Q: The target is a Type I restriction modification DNA specificity domain-containing protein from Campylobacterota, possibly just one domain of it.

The target sequence is: MKLQEIAEVIKGIHLIEGGKKEKVKEYKELTMLSLEPISFLDERKFISVDVTHQVSQKQLTKAGDIIVSLYSPMIACYVEKGQEGYVVPHYMSIIRVKSYIKMDSRFIVHFINSSRGRRALAKMSENCSYSKPTSLPLVMLNEVELLAGTNNIMERL

The starting design, a 67-residue minibinder, is: SLSLDIAEYEKEIAKLQKRLAKLKKRTVELEEKGGYEEFSKNWDKLERTYKRLVSVENKLAEALAQQ

How does it sit on the target?

A: All structures and outcomes here are computed predictions, untested by experiment. The binder's second helix makes most of the contact. Its Y36, F39 and W43 lie against a target helix bearing R106, F107 and V109, while its S40 and D44 hold R106 through a hydrogen bond and a salt bridge. Binder W43, L46, E47 and Y50 gather around F40 in a target loop. Farther along, binder K51 pairs with target E80, and binder V54, E57 and N58 meet target R44. From the binder's first helix, T27 and E31 touch target H110.

Q: What does E57A do to this design?

A: It is predicted to impair binding severely, so the start remains the running best. Alanine cannot form the glutamate's salt bridge with target R44, and the binder no longer has a reliable placement. That charge pair may help anchor the starting design.

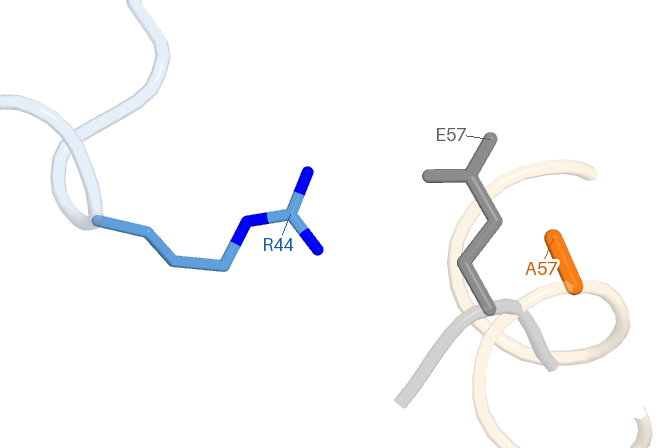
E57A beside target R44, with the old side chain gray, the new one orange and the target's residues blue. Dashes in these pictures mark polar contacts in a single prediction; some don't hold up in repeat predictions, and the text doesn't count them.

Q: How about S40D/W43F, in the second helix?

A: This candidate is far less likely to bind, by the model, and is dropped. Binder S40 hydrogen-bonds to target R106, and W43 spans target S39, F40, R106 and V109. After the change, no dependable pose emerges. A smaller ring may fail to bridge the target's loop and helix, but either mutation could be responsible.

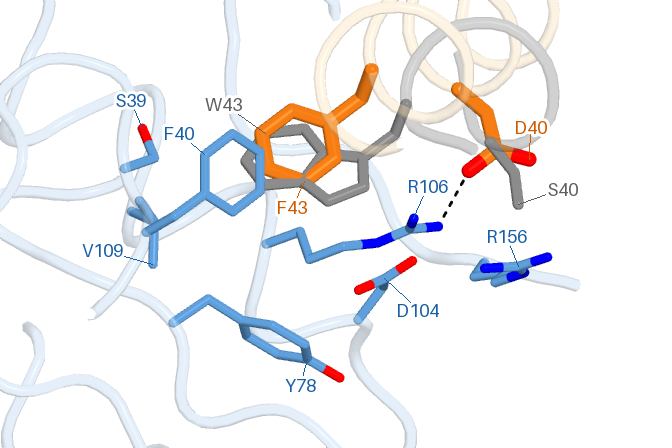
S40D/W43F with target S39, F40, R106 and V109.

Q: And Y50I, farther along that helix?

A: It is predicted to be strongly deleterious and is discarded. The tyrosine rests on target P37 and F40, whereas with isoleucine the binder's position is uncertain. A short, branched, nonpolar side chain seems a poor match for this loop.

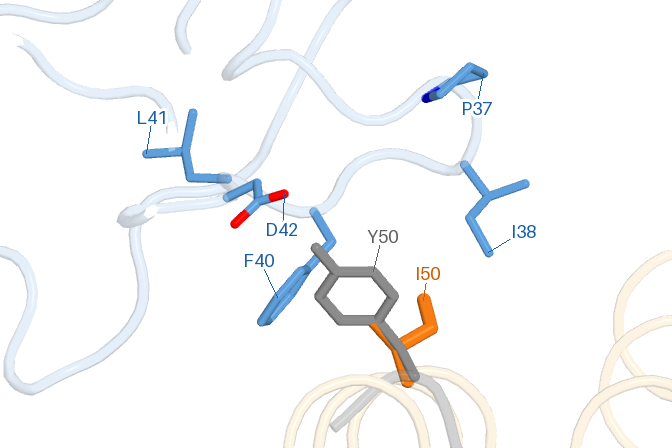
Y50I beside the target loop from P37 to D42.

Q: What happens with V28E, in the first helix?

A: The modelled interface improves, making this the running best. Valine and glutamate both only graze target H110, so the contacts do not explain the gain.

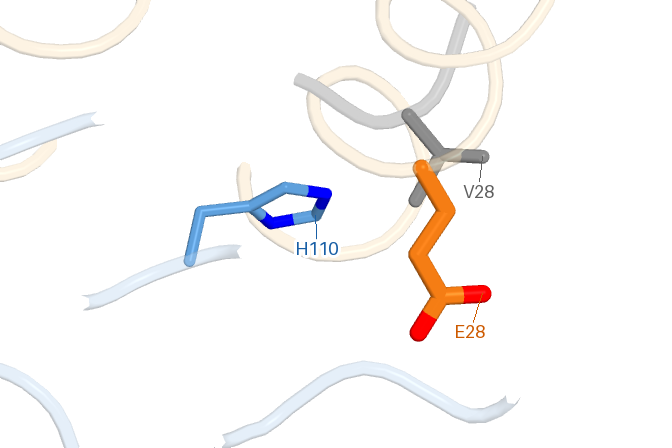
V28E next to target H110.

Q: With E28 in place, how does Y36F/V54I fare?

A: It is a poorer predicted binder and is set aside. Binder Y36 hydrogen-bonds to target D104 and touches R156 and L157. Phenylalanine, lacking the hydroxyl, lies against target F107 instead. Binder position 54 touches target R44 either way, so the lost hydrogen bond is a plausible cause, though it is not isolated.

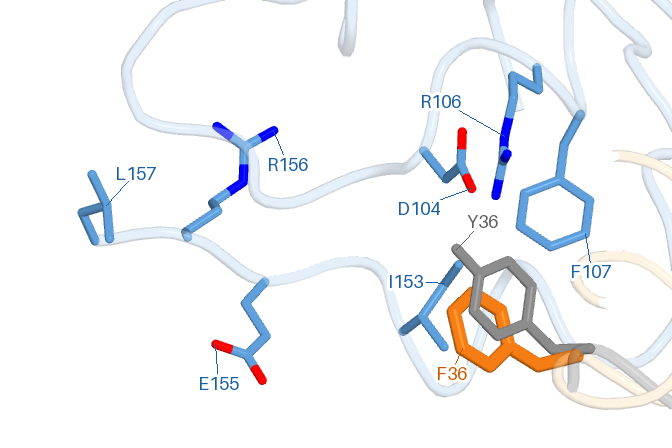
Y36F among target D104, F107, R156 and L157.

Q: What about T27S/F39W, one mutation in each helix?

A: The pair is predicted to improve binding and joins the running best. Tryptophan keeps the phenylalanine's contacts with target R106, F107 and H110 and also reaches I153, while serine largely gives up the threonine's contact with H110. Binder E28 now meets target S114 and hydrogen-bonds to the S115 backbone. The larger ring may fill the site better, but the credit belongs to the pair.

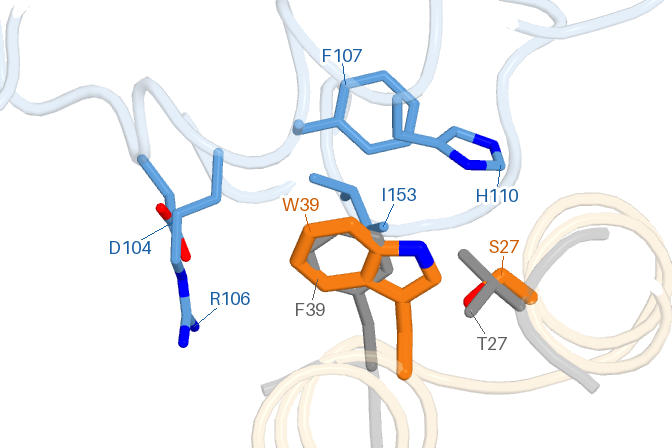
T27S/F39W with target R106, F107, H110 and I153.

Q: What is the effect of E37L?

A: It is predicted to be neutral and is not kept. At this position early in the binder's second helix, neither side chain makes lasting contact with the target.

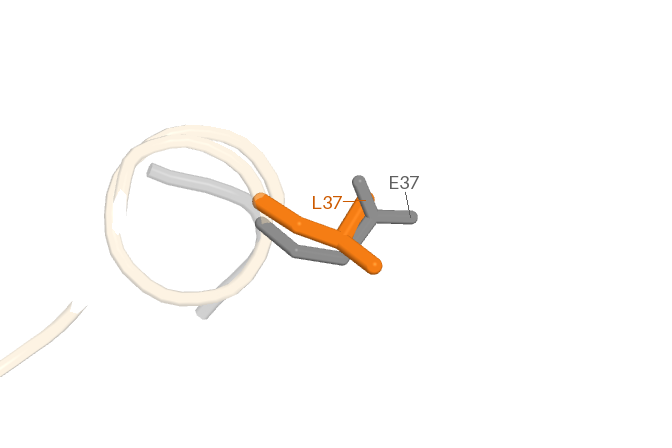
E37L, with no target residue near enough to draw.

Q: And E28D, which shortens the side chain?

A: The candidate is about as likely to bind, by the model, so E28 stays. Aspartate only brushes target H110 and S114 and loses the glutamate's hydrogen bonds to S115. Other contacts rearrange, with binder S27 gaining a hydrogen bond to target H110. Perhaps that compensates, or the negative charge matters more than the exact bonds.

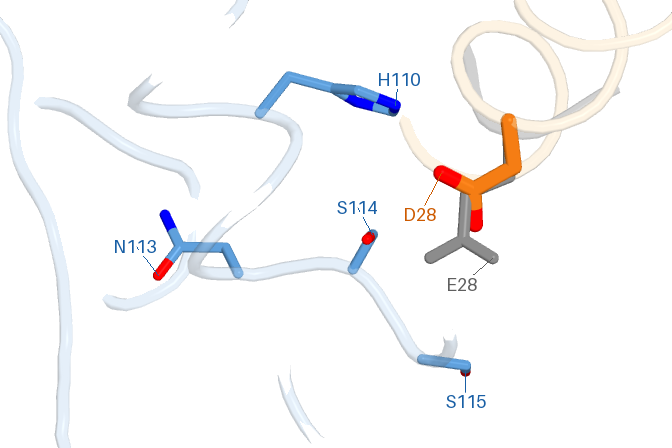
E28D near target H110, S114 and S115.

Q: How does K24L/W39M turn out?

A: The modelled interface deteriorates sharply, and neither mutation is kept. In the first helix, leucine trades the lysine's hydrogen bond to the target P37 backbone for contact with I38. Methionine retains only target F107 from the tryptophan's broad footprint. The binder shifts and loses its hydrogen bonds to target H110 and D104, which could stem from either change.

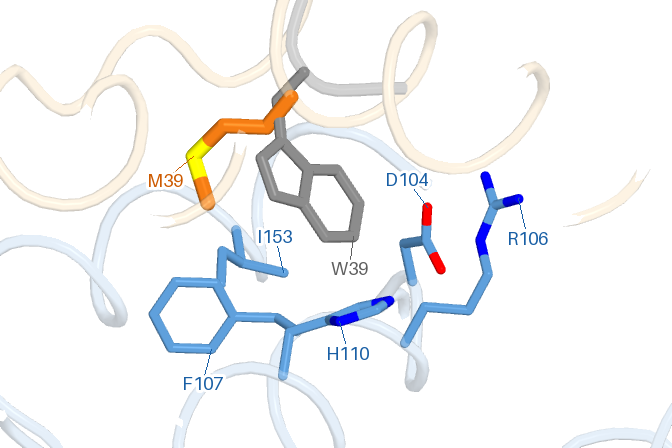
W39M with target R106, F107, H110 and I153.

Q: What comes of K33E/E57D?

A: Predicted binding is essentially unchanged, as is the running best. Binder position 33, in the first helix, has no stable target contact with either charge. Aspartate at 57 preserves the salt bridge to target R44, although binder V54 loses touch with that arginine. Set beside E57A, this suggests that charge matters more than length here.

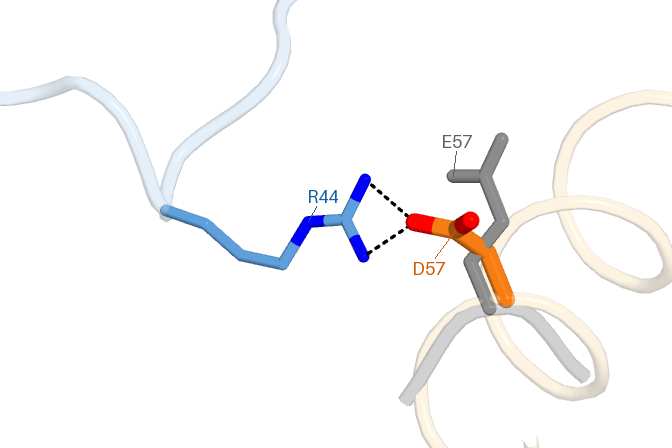
E57D beside target R44.

Q: What about E31I, in the first helix?

A: It is predicted to impair binding, so E31 stays. The glutamate hydrogen-bonds to target H110 and forms a salt bridge with R116. Isoleucine lies against target F107 and H110 but can make neither bond, and binder E28 also loses its hold on the S115 backbone. Nonpolar contact apparently cannot replace this polar network.

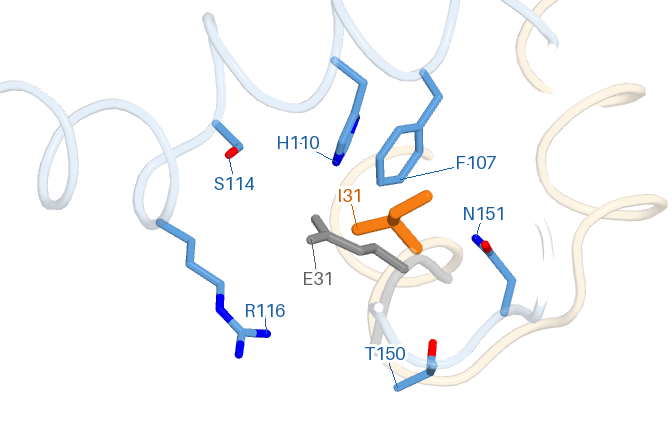
E31I among target F107, H110 and R116.

Q: And E31H/V54Y?

A: This is a much poorer predicted binder and is dropped. Histidine hydrogen-bonds to the target F107 backbone and touches H110 and F111, but the salt bridge to R116 is gone. Tyrosine, like valine, rests on target R44, and the pose moves. Lost charge at 31, added bulk at 54, or both may be to blame.

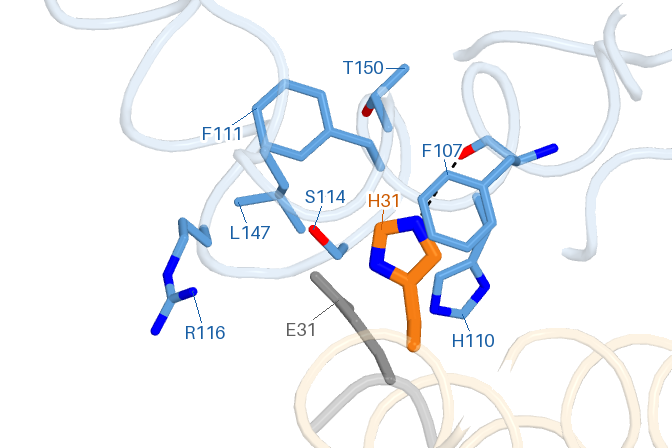
E31H with target F107, H110, F111 and R116.

Q: What does E37N do?

A: The modelled interface holds steady, and the running best stands. Asparagine, like glutamate and leucine, finds no consistent partner on the target, which probably explains this position's tolerance.

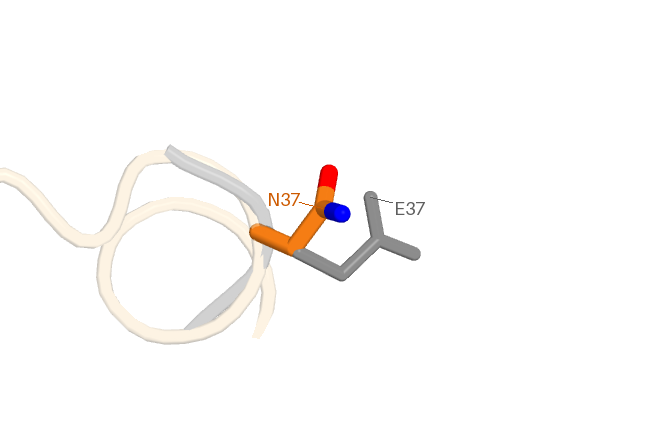
E37N, with no target residue within drawing range.

Q: How does D44Q/L46P fare, in the middle of the second helix?

A: The pair is predicted to be deleterious and is left behind. Glutamine loses the aspartate's salt bridge to target R106, and proline scarcely reaches target F40, where leucine sits. The binder shifts, and its S40 also lets go of R106. Proline tends to disrupt helices, but that effect cannot be separated from the lost charge.

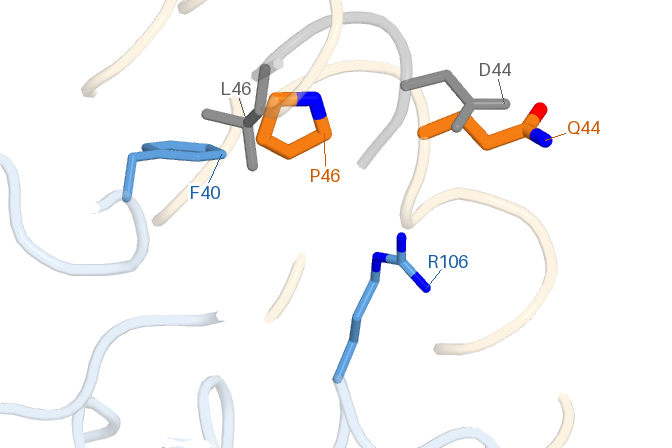
D44Q/L46P with target F40 and R106.

Q: What happens with E28H/Y50F?

A: The candidate is less likely to bind, by the model, and is not adopted. Histidine still touches target H110 and S114 but lacks the glutamate's hydrogen bonds to S115. Phenylalanine lies against target E36, I38 and F40, without the hydrogen bond that tyrosine makes to the L41 backbone in the running best. Either polar loss could contribute.

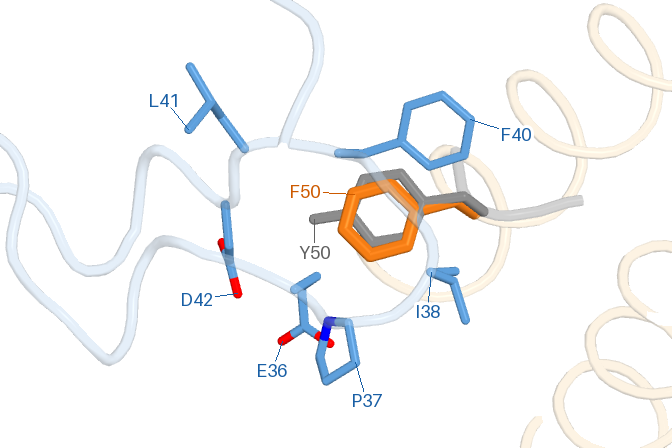
Y50F beside target E36, I38, F40 and L41.

Q: And Y50E?

A: It is predicted to be beneficial and enters the running best. Glutamate gives up the tyrosine's contacts with target F40 and L41. It lies along target P37 and I38, hydrogen-bonding to the backbone of I38 and S39 and to the S39 side chain. A carboxylate readily accepts hydrogen bonds from backbone amides and hydroxyls, which may be why it suits this loop where isoleucine does not. Binder W43 also exchanges target F40 for I38 and S39.

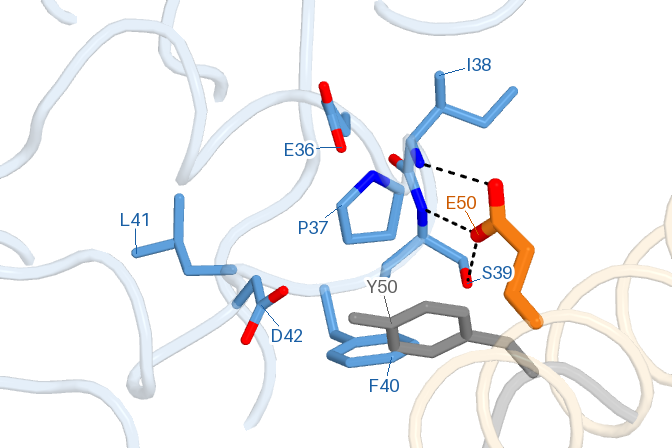
Y50E beside the target loop, including P37, I38, S39 and F40.

Q: On that background, what does E28I do?

A: The modelled interface deteriorates greatly, so E28 is retained. The glutamate's contacts with target H110, S114 and S115 vanish, and isoleucine forms no stable replacements. Binder Y36 and S40 also lose their hydrogen bonds to target D104 and R106. This fits a preference for an acid at 28.

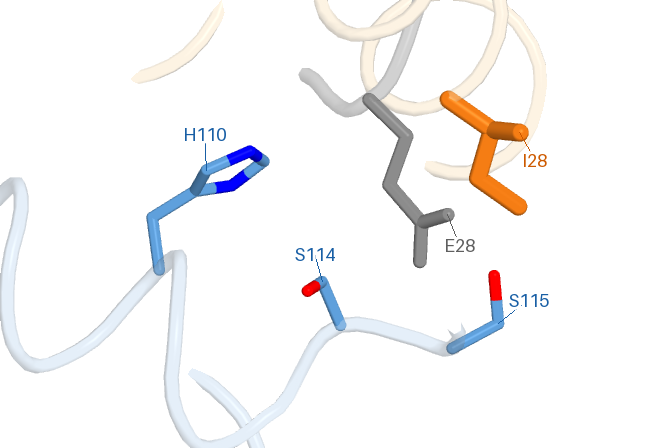
E28I near target H110, S114 and S115.

Q: What about N58E, late in the second helix?

A: It is predicted to be neutral and is not carried forward. Glutamate keeps the asparagine's contact with target R44 and adds a salt bridge, while binder S27 gains a hydrogen bond to target H110. The contacts do not explain why these additions bring no gain.

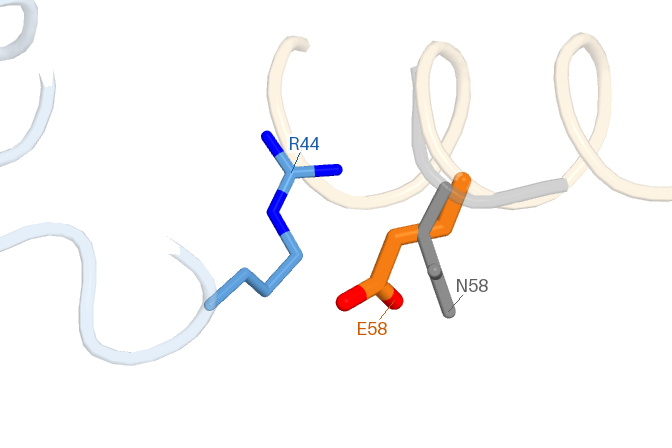
N58E beside target R44.

Q: How does E28V/E47D fare?

A: It is a far poorer predicted binder and is discarded. Valine loses the glutamate's contacts with target H110, S114 and S115. In the second helix, aspartate stays against target S39, adds a hydrogen bond to it, and remains near the like-charged target E80. The resemblance to E28I points toward position 28, although E47D is not tested alone.

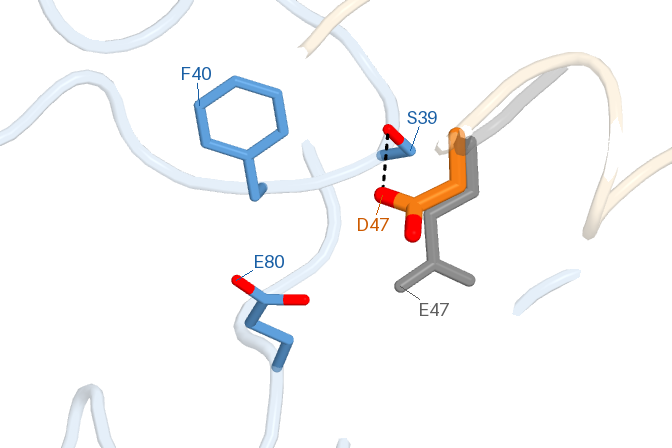
E47D with target S39, F40 and E80.

Q: Which design is best overall?

A: The one carrying T27S/V28E/F39W/Y50E. By the model, it is far more likely to bind than the start, and its interface is predicted with confidence.

Its sequence is: SLSLDIAEYEKEIAKLQKRLAKLKKRSEELEEKGGYEEWSKNWDKLERTEKRLVSVENKLAEALAQQ

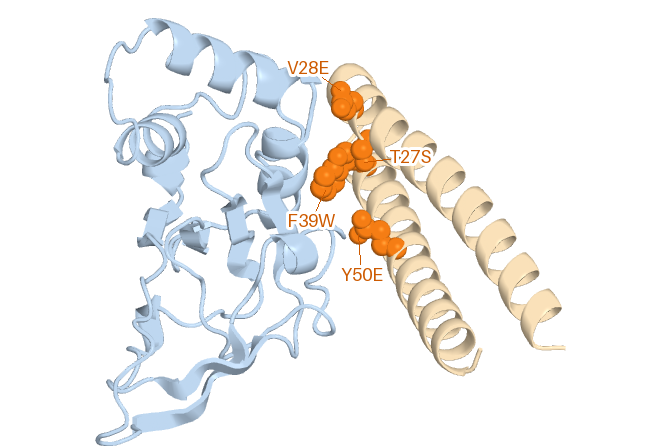
The final complex, with the target pale blue, the binder pale orange and the side chains that differ from the start as orange spheres.

Q: What does this target want from a binder?

A: The predictions favor an aromatic core bordered by well-placed acids. Binder W39 and W43 cover the target helix around R106 and H110, while Y36 offers a hydroxyl to target D104, and binder S40 and D44 hold target R106. Support for these positions comes from contacts and paired mutations, so their individual weights are uncertain.

The evidence is more direct for three acids on the binder: glutamate or aspartate at 28 near target S114 and S115, glutamate at 31 for target H110 and R116, and glutamate at 50 for the target loop at I38 and S39. An acid at binder 57 matters in the starting design, although it is not among the final contacts.

The predictions argue against branched nonpolar residues at 28, 31 and 50 and, less conclusively, against smaller side chains at 39 and 43 or proline within the second helix. Binder position 37 tolerates both replacements tried, and an extra salt bridge from 58 brings no predicted benefit.